Biochemist: The target is a DUF779 domain-containing protein from Actinomycetes, possibly just one domain of it. We start from a 79-residue minibinder.

Target: MDPRPLTPRERAVLDALLDSTDGTLRSQAAGVRVVGTCGCGCPSIDFEPGYGLGMTVRADAVVRGTPAGLFLYSVKDQRRGEVLGGIEWDSVEDTDPPEFPSPDLLDIPPRR

Starting binder: KSRFELERMADRLEAIIEVAANRYGTEIDEDVEEFFRLFRAGKIDSREVFKRRAEKVFKKFIDEVKKLLLKKFERWFAQ

A model of the two together, with the target as the first chain:
Amino acid sequence: MDPRPLTPRERAVLDALLDSTDGTLRSQAAGVRVVGTCGCGCPSIDFEPGYGLGMTVRADAVVRGTPAGLFLYSVKDQRRGEVLGGIEWDSVEDTDPPEFPSPDLLDIPPRR
Amino acid sequence: KSRFELERMADRLEAIIEVAANRYGTEIDEDVEEFFRLFRAGKIDSREVFKRRAEKVFKKFIDEVKKLLLKKFERWFAQ
Repeated sequence: MDPRPLTPRERAVLDALLDSTDGTLRSQAAGVRVVGTCGCGCPSIDFEPGYGLGMTVRADAVVRGTPAGLFLYSVKDQRRGEVLGGIEWDSVEDTDPPEFPSPDLLDIPPRR
Repeated sequence: KSRFELERMADRLEAIIEVAANRYGTEIDEDVEEFFRLFRAGKIDSREVFKRRAEKVFKKFIDEVKKLLLKKFERWFAQ
């Protein structure tokens, strides 16, 4: 797909997830664009470098009162080191929402 | 292409397993860690062997995690 900006909801969720991190990746947040989706109907998004290897979970969240969650991950880029890779939706439910829930509904424990 | 795609799949499975184990408070079985070790060592080098062994690994988890892994694997791998 052609790169697109994050929607307001995607931006809000990214910002909330980054607040739980050590801030190393925060400087990249303004420059990321969505270049891929899962194609399965879930709201997961891949950022431009998200096709790389070396995936590391940087923050995870549970949607309050549901079995659903999502996580922010980074990948390794040979030139830039660790870069924002995307946000993956993970839910055991058979159907997925068309967009991420509001950050107000997320429980985001601190990451190391 | 096929090795690179398997490596991407292994990265994603490992990430989902980490997240799910933390969420449900479960420990990761020694056989799960062995699967990833064998894969990274080149001992699992075909799509069919990868699928068969990954599905055995999923049986090592409680029902909630197993269901999540199967859902993600089916969507990512079989397409």

Where is the site?

Structural biologist: On strands carrying the target's Met55, Val57, Phe71, Glu88 and Asp90, and on neighboring loops. The binder meets it with helices 1 and 4. Every structure and outcome here is a computational prediction, not an assay result. Each trial is compared with the working design, the best so far.

Biochemist: What does the swap D11E do?

Structural biologist: Predicted binding is essentially unchanged. The binder's Asp11 hydrogen-bonds to the backbone of target Gly54. The longer glutamate keeps that bond and reaches Leu53 and Met55, with no net benefit, so aspartate stays.

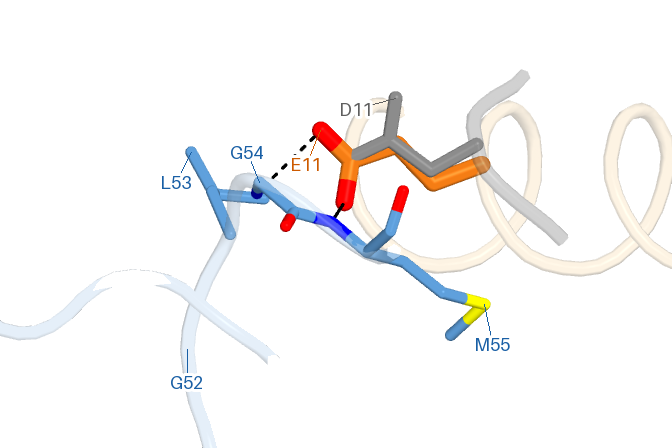
D11E beside target Leu53, Gly54 and Met55, with the old side chain gray, the new one orange and target residues blue. Dashes in these pictures mark polar contacts in a single prediction; the text counts only contacts that most of the models share.

Biochemist: And A15G?

Structural biologist: It ranks lower. The binder's Ala15 rests against target Met55 and Phe71, which glycine only grazes. Losing the methyl group probably loosens this hydrophobic contact, and glycine also tends to destabilize helices.

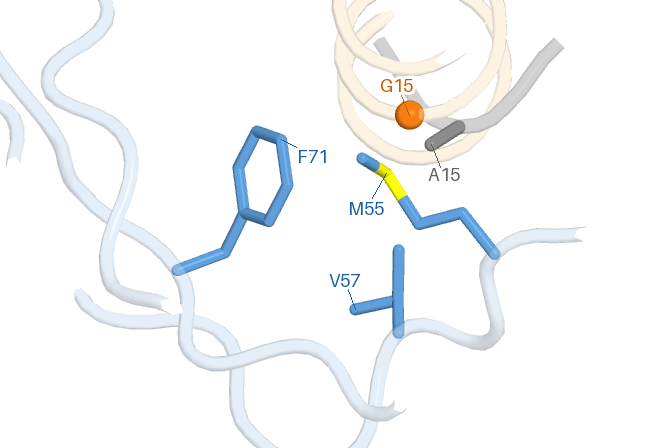
A15G with target Met55, Val57 and Phe71.

Biochemist: What about R8H/R23L?

Structural biologist: Predicted binding is far weaker, and no reliable pose emerges. The binder's Arg8 lay against target Leu53, while Arg23 bonded to the Ala61 backbone, touched Val62 and formed a salt bridge with Asp90. Leucine cannot make those polar bonds, though either swap could be responsible.

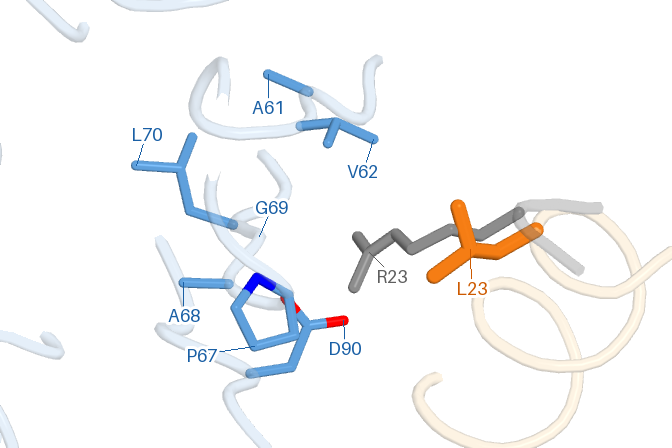
R23L with target Ala61, Val62 and Asp90.

Biochemist: How does E18A/K72Q fare?

Structural biologist: It comes out behind in the prediction. Binder position 18 loses target Val57 and a salt bridge to Arg111. On helix 4, Lys72 paired with target Glu88 and bonded to the Trp89 backbone; glutamine keeps only a hydrogen bond to Glu88. Either lost charge pair might matter.

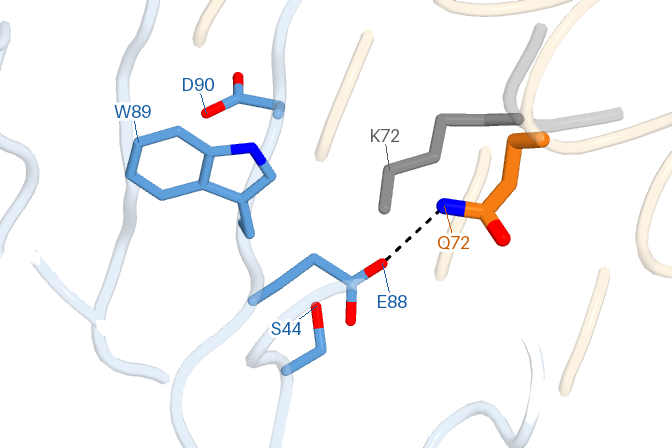
K72Q with target Glu88, Trp89 and Asp90.

Biochemist: And two aromatics, R8Y/D11F?

Structural biologist: The calculation disfavors them. The binder's Tyr8 contacts target Gly50 instead of Leu53. Phe11 lies along the target from Gly52 to Met55 but cannot hydrogen-bond to Gly54. The added nonpolar surface apparently fails to replace what the polar pair supplied.

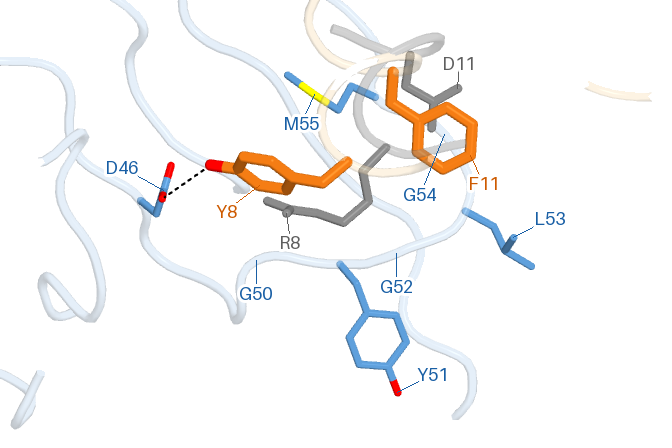
R8Y/D11F with target Gly50, Leu53, Gly54 and Met55.

Biochemist: What happens with A15W?

Structural biologist: The predicted effect is strongly negative, with no dependable placement of the binder. Its alanine fitted against target Met55 and Phe71, where there is probably no room for an indole ring.

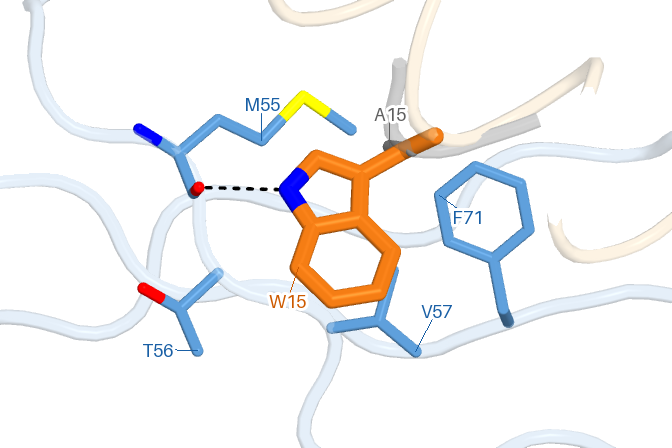
A15W with target Met55, Val57 and Phe71.

Biochemist: What of E18Q/R75K?

Structural biologist: That ranks lower. The binder's Gln18 merely brushes target Arg111, while Lys75 keeps arginine's contact with target Cys40 but loses its salt bridge to Asp96. Both swaps look conservative, yet each removes a charge pair.

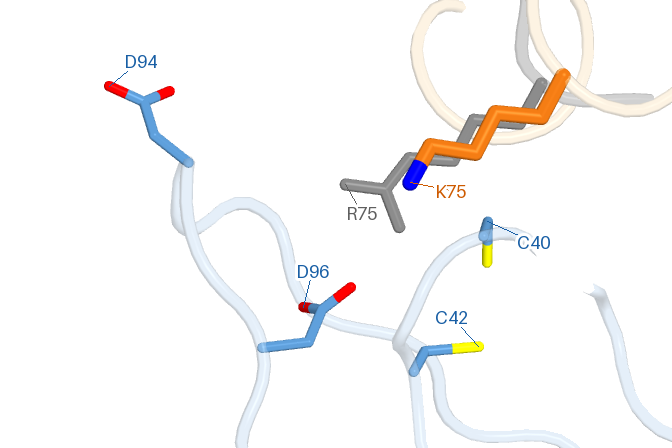
R75K with target Cys40 and Asp96.

Biochemist: And F4Y/A15K?

Structural biologist: Predicted binding is weaker. The binder's Tyr4 keeps phenylalanine's contact with target Leu53 and adds Tyr51 and a bond to the Gly50 backbone. Lys15 keeps Met55 but loses Phe71. A long, charged side chain may suit that hydrophobic spot poorly, though the swaps aren't separated.

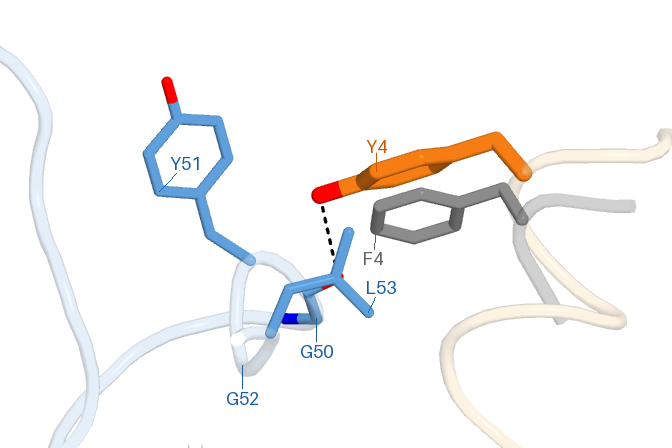
F4Y with target Gly50, Tyr51 and Leu53.

Biochemist: What does R23E do?

Structural biologist: It falls far behind in the prediction, leaving no trustworthy pose. Glutamate at binder position 23 cannot donate arginine's hydrogen bond to the target's Ala61 backbone and would likely repel Asp90. This single swap suggests that losing arginine could also explain R8H/R23L.

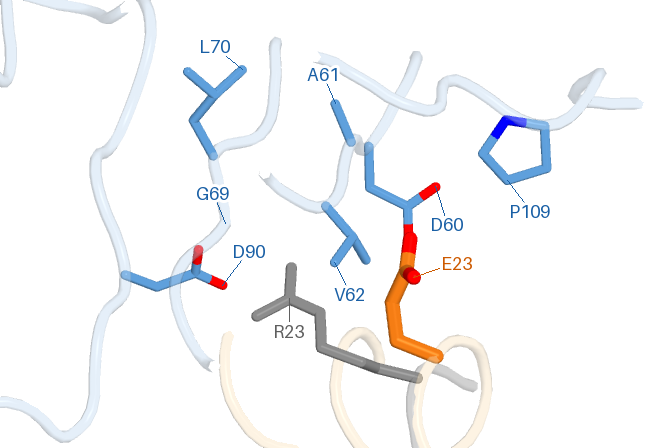
R23E, with the variant laid onto the earlier design's pose, beside target Ala61, Val62 and Asp90.

Biochemist: And R75Y?

Structural biologist: It ranks about level, so arginine stays. The binder's Tyr75 holds on to target Cys40 without the Asp96 salt bridge. That bridge seems dispensable, at least when a ring takes arginine's place.

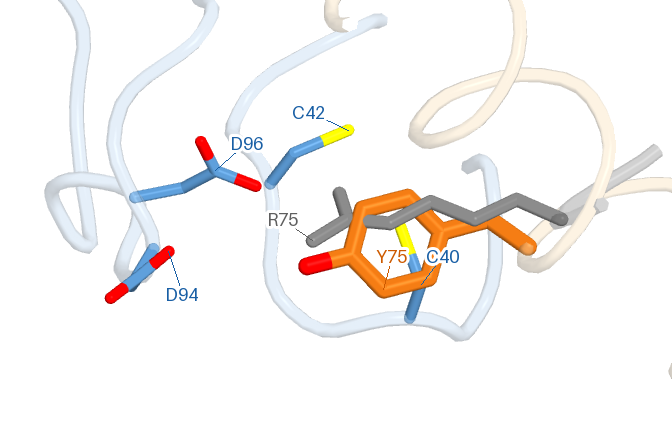
R75Y with target Cys40 and Asp96.

Biochemist: How about L68F?

Structural biologist: The predicted effect is negative. The binder's Leu68 sits against target Asp90 and Ser91, whereas phenylalanine retains only Asp90. Helix 1 also loses contacts, including Ala15 with target Phe71, so the ring may disturb how both helices sit.

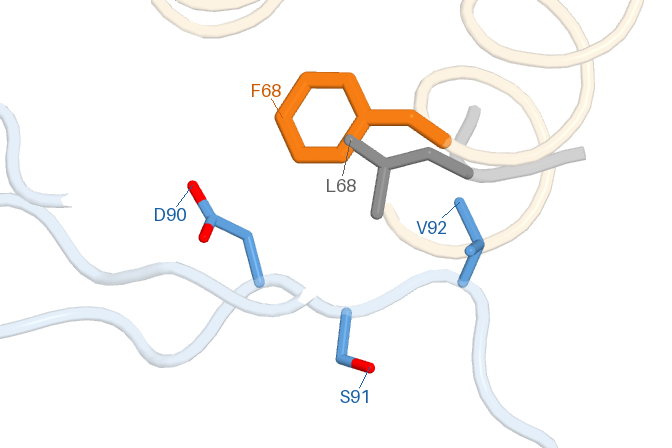
L68F with target Asp90, Ser91 and Val92.

Biochemist: What comes of A20W?

Structural biologist: The prediction barely moves. The binder's Ala20 had no stable contact; tryptophan bonds to the backbone of target Asp90 and touches Val92. Meanwhile, binder Glu18 loses Arg111 and binder Lys67 loses Val92, perhaps cancelling the gain. Alanine stays.

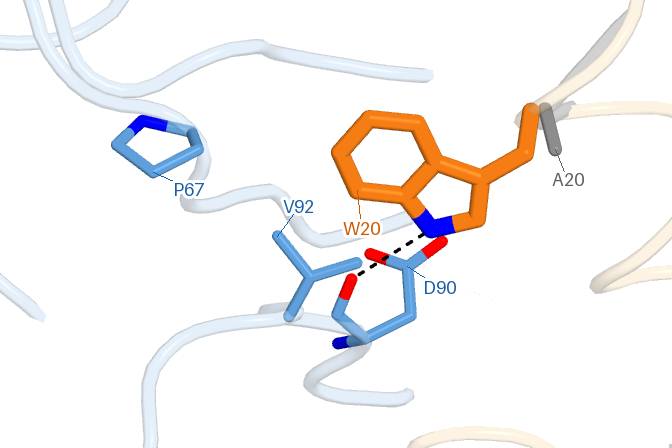
A20W with target Pro67, Asp90 and Val92.

Biochemist: And L68E?

Structural biologist: It is disfavored by the calculation. The binder's Glu68 gives up leucine's contacts with target Asp90 and Ser91 and finds no lasting replacement. A carboxylate is plausibly unwelcome near Asp90.

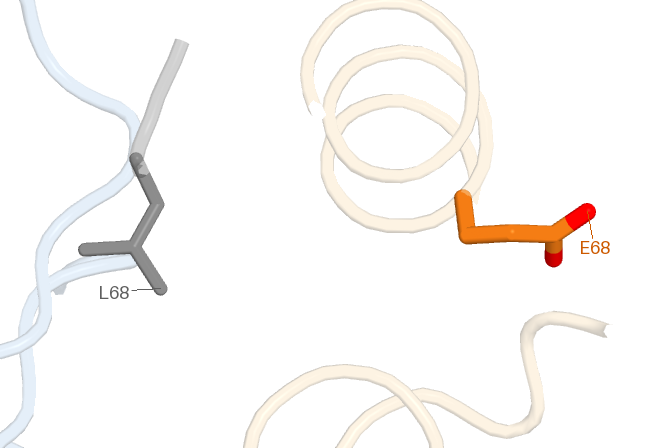
L68E, with the old binder laid onto the new pose and no target residue close enough to draw.

Biochemist: What about E18F/K67R?

Structural biologist: The pair ranks lower. The binder's Phe18 only skims target Arg112, losing Val57 and Arg111. Binder Arg67 trades lysine's contact with target Val92 for a salt bridge to Asp94. Every swap of Glu18 so far has had a partner, so its own contribution is uncertain.

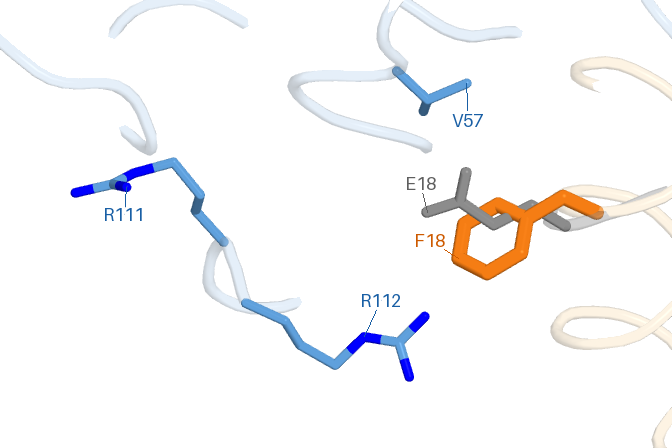
E18F with target Val57, Arg111 and Arg112.

Biochemist: And L68A?

Structural biologist: Predicted binding is weaker. The binder's Ala68 makes no steady contact with target Asp90 or Ser91, and the pose shifts. With larger, charged and smaller replacements all behind, leucine's size and nonpolar shape seem to suit this position. The working design is still the starting sequence.

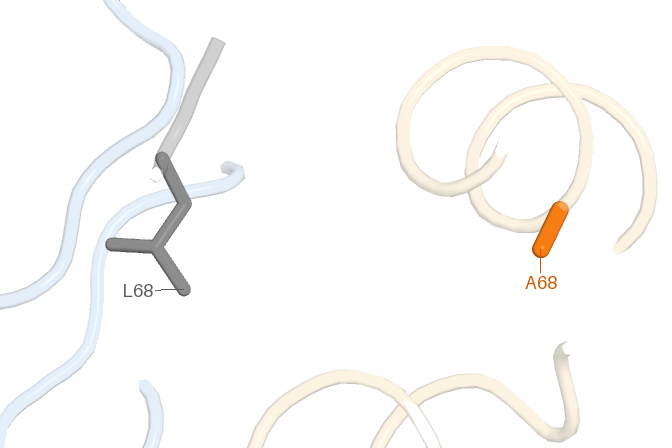
L68A, with the old binder laid onto the new pose and no target residue near enough to show.

Biochemist: How does E7A/R53K do?

Structural biologist: It comes out ahead in the prediction and becomes the working design. The binder's Ala7 touches target Leu53 as glutamate did, and binder position 53, on helix 3, has no steady target contact either way. Nearby, binder Arg8 gains hydrogen bonds to target Tyr51 and the Gly52 backbone, and Asp11 gains one to the Met55 backbone. Removing glutamate may let helix 1 settle against that loop, but neither swap is isolated.

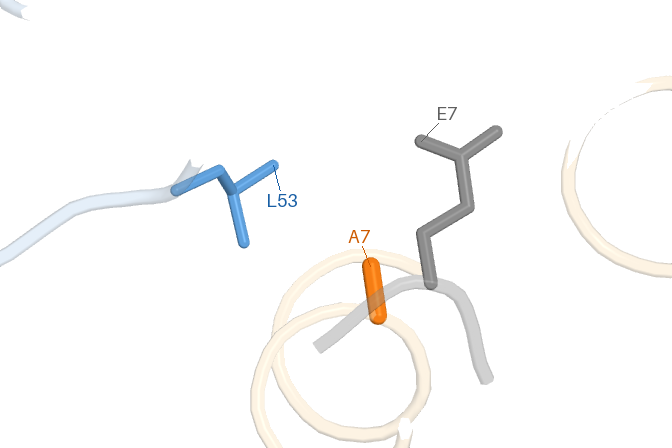
E7A with target Leu53.

Biochemist: And F50M?

Structural biologist: Predicted binding is stronger, so it joins E7A/R53K in the working design. Neither phenylalanine nor methionine at this helix 3 position steadily touches the target, so direct contacts don't explain it. Binder Arg8 gains target Met55 and Tyr73, and binder Arg12 reaches Glu88, while Glu18 loses Val57. Repacking within the binder might adjust helix 1.

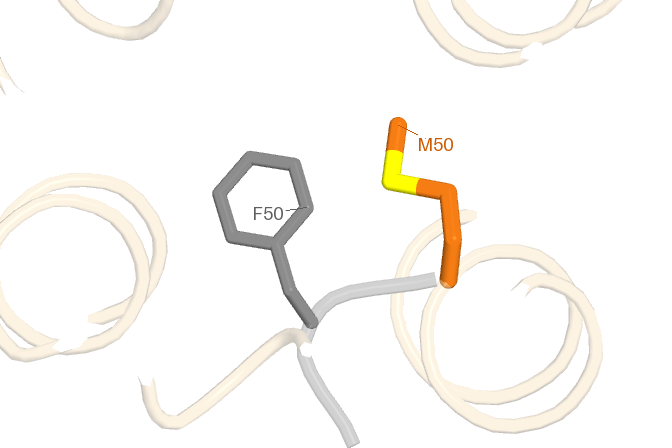
F50M, with the old binder laid onto the new pose and no target residue within drawing distance.

Biochemist: What does A7E/A20Y do?

Structural biologist: It ranks far lower. The binder's restored Glu7 still touches target Leu53. Tyr20, unlike alanine, lies against target Asp90 and bonds to its backbone. These contacts don't account for the drop.

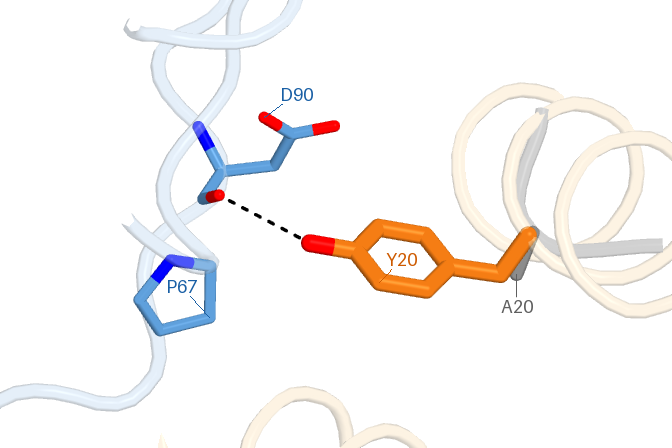
A20Y with target Pro67 and Asp90.

Biochemist: And A20Y/E64S?

Structural biologist: The calculation strongly disfavors it. The binder's Tyr20 makes the same Asp90 contacts, and Ser64 nearly loses glutamate's contact with target Val92. Tyrosine is the shared suspect in these two trials, but it never appears alone. Bulk by itself is a doubtful explanation, since tryptophan was tolerated there in the starting design.

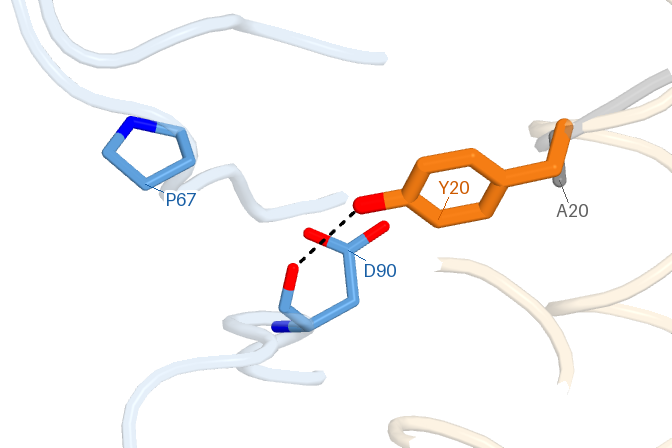
A20Y, from A20Y/E64S, with target Pro67 and Asp90.

Biochemist: Which design is best overall?

Structural biologist: The one carrying E7A/F50M/R53K. It ranks far higher than the start, with a confidently predicted interface.

Final binder: KSRFELARMADRLEAIIEVAANRYGTEIDEDVEEFFRLFRAGKIDSREVMKRKAEKVFKKFIDEVKKLLLKKFERWFAQ

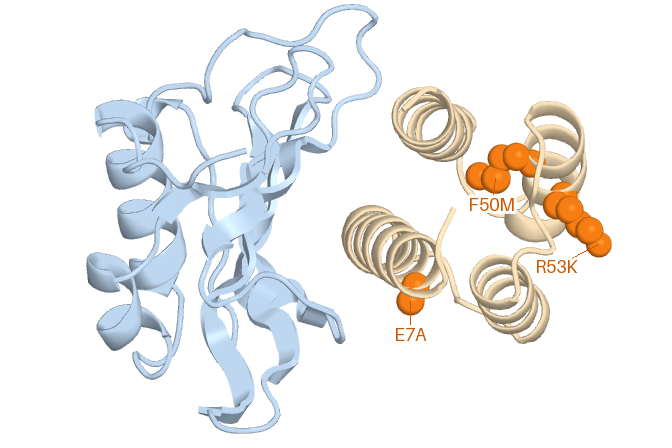
The whole final complex, with the target pale blue, the binder pale orange and side chains that differ from the start as orange spheres.

Biochemist: So what does this target want from a binder?

Structural biologist: The predictions favor a small hydrophobic patch ringed by polar contacts. On helix 1, the binder's Ala15, Ile16 and Val19 cover target Phe71, with position 15 best kept as alanine. Binder Phe4 and Ala7 meet target Leu53, and Asp11 bonds to the Gly54 backbone, where glutamate also serves.

Positive side chains face the target's acids: binder Arg8 and Arg12 at Asp46, Arg12 and Lys72 at Glu88, Lys71 and Arg75 at Asp96, and Arg23 at Asp90. Arg23 has the clearest support, while position 75 tolerates tyrosine. On helix 4, leucine is preferred at 68, against target Asp90 and Ser91. Away from the interface, the calculation favors binder Met50, and Lys53 together with Ala7.

In the binder, the predictions argue against glycine or bulk at 15, an acid at 23, replacing Leu68 and, less certainly, tyrosine at 20. Extra contacts alone do not guarantee stronger predicted binding.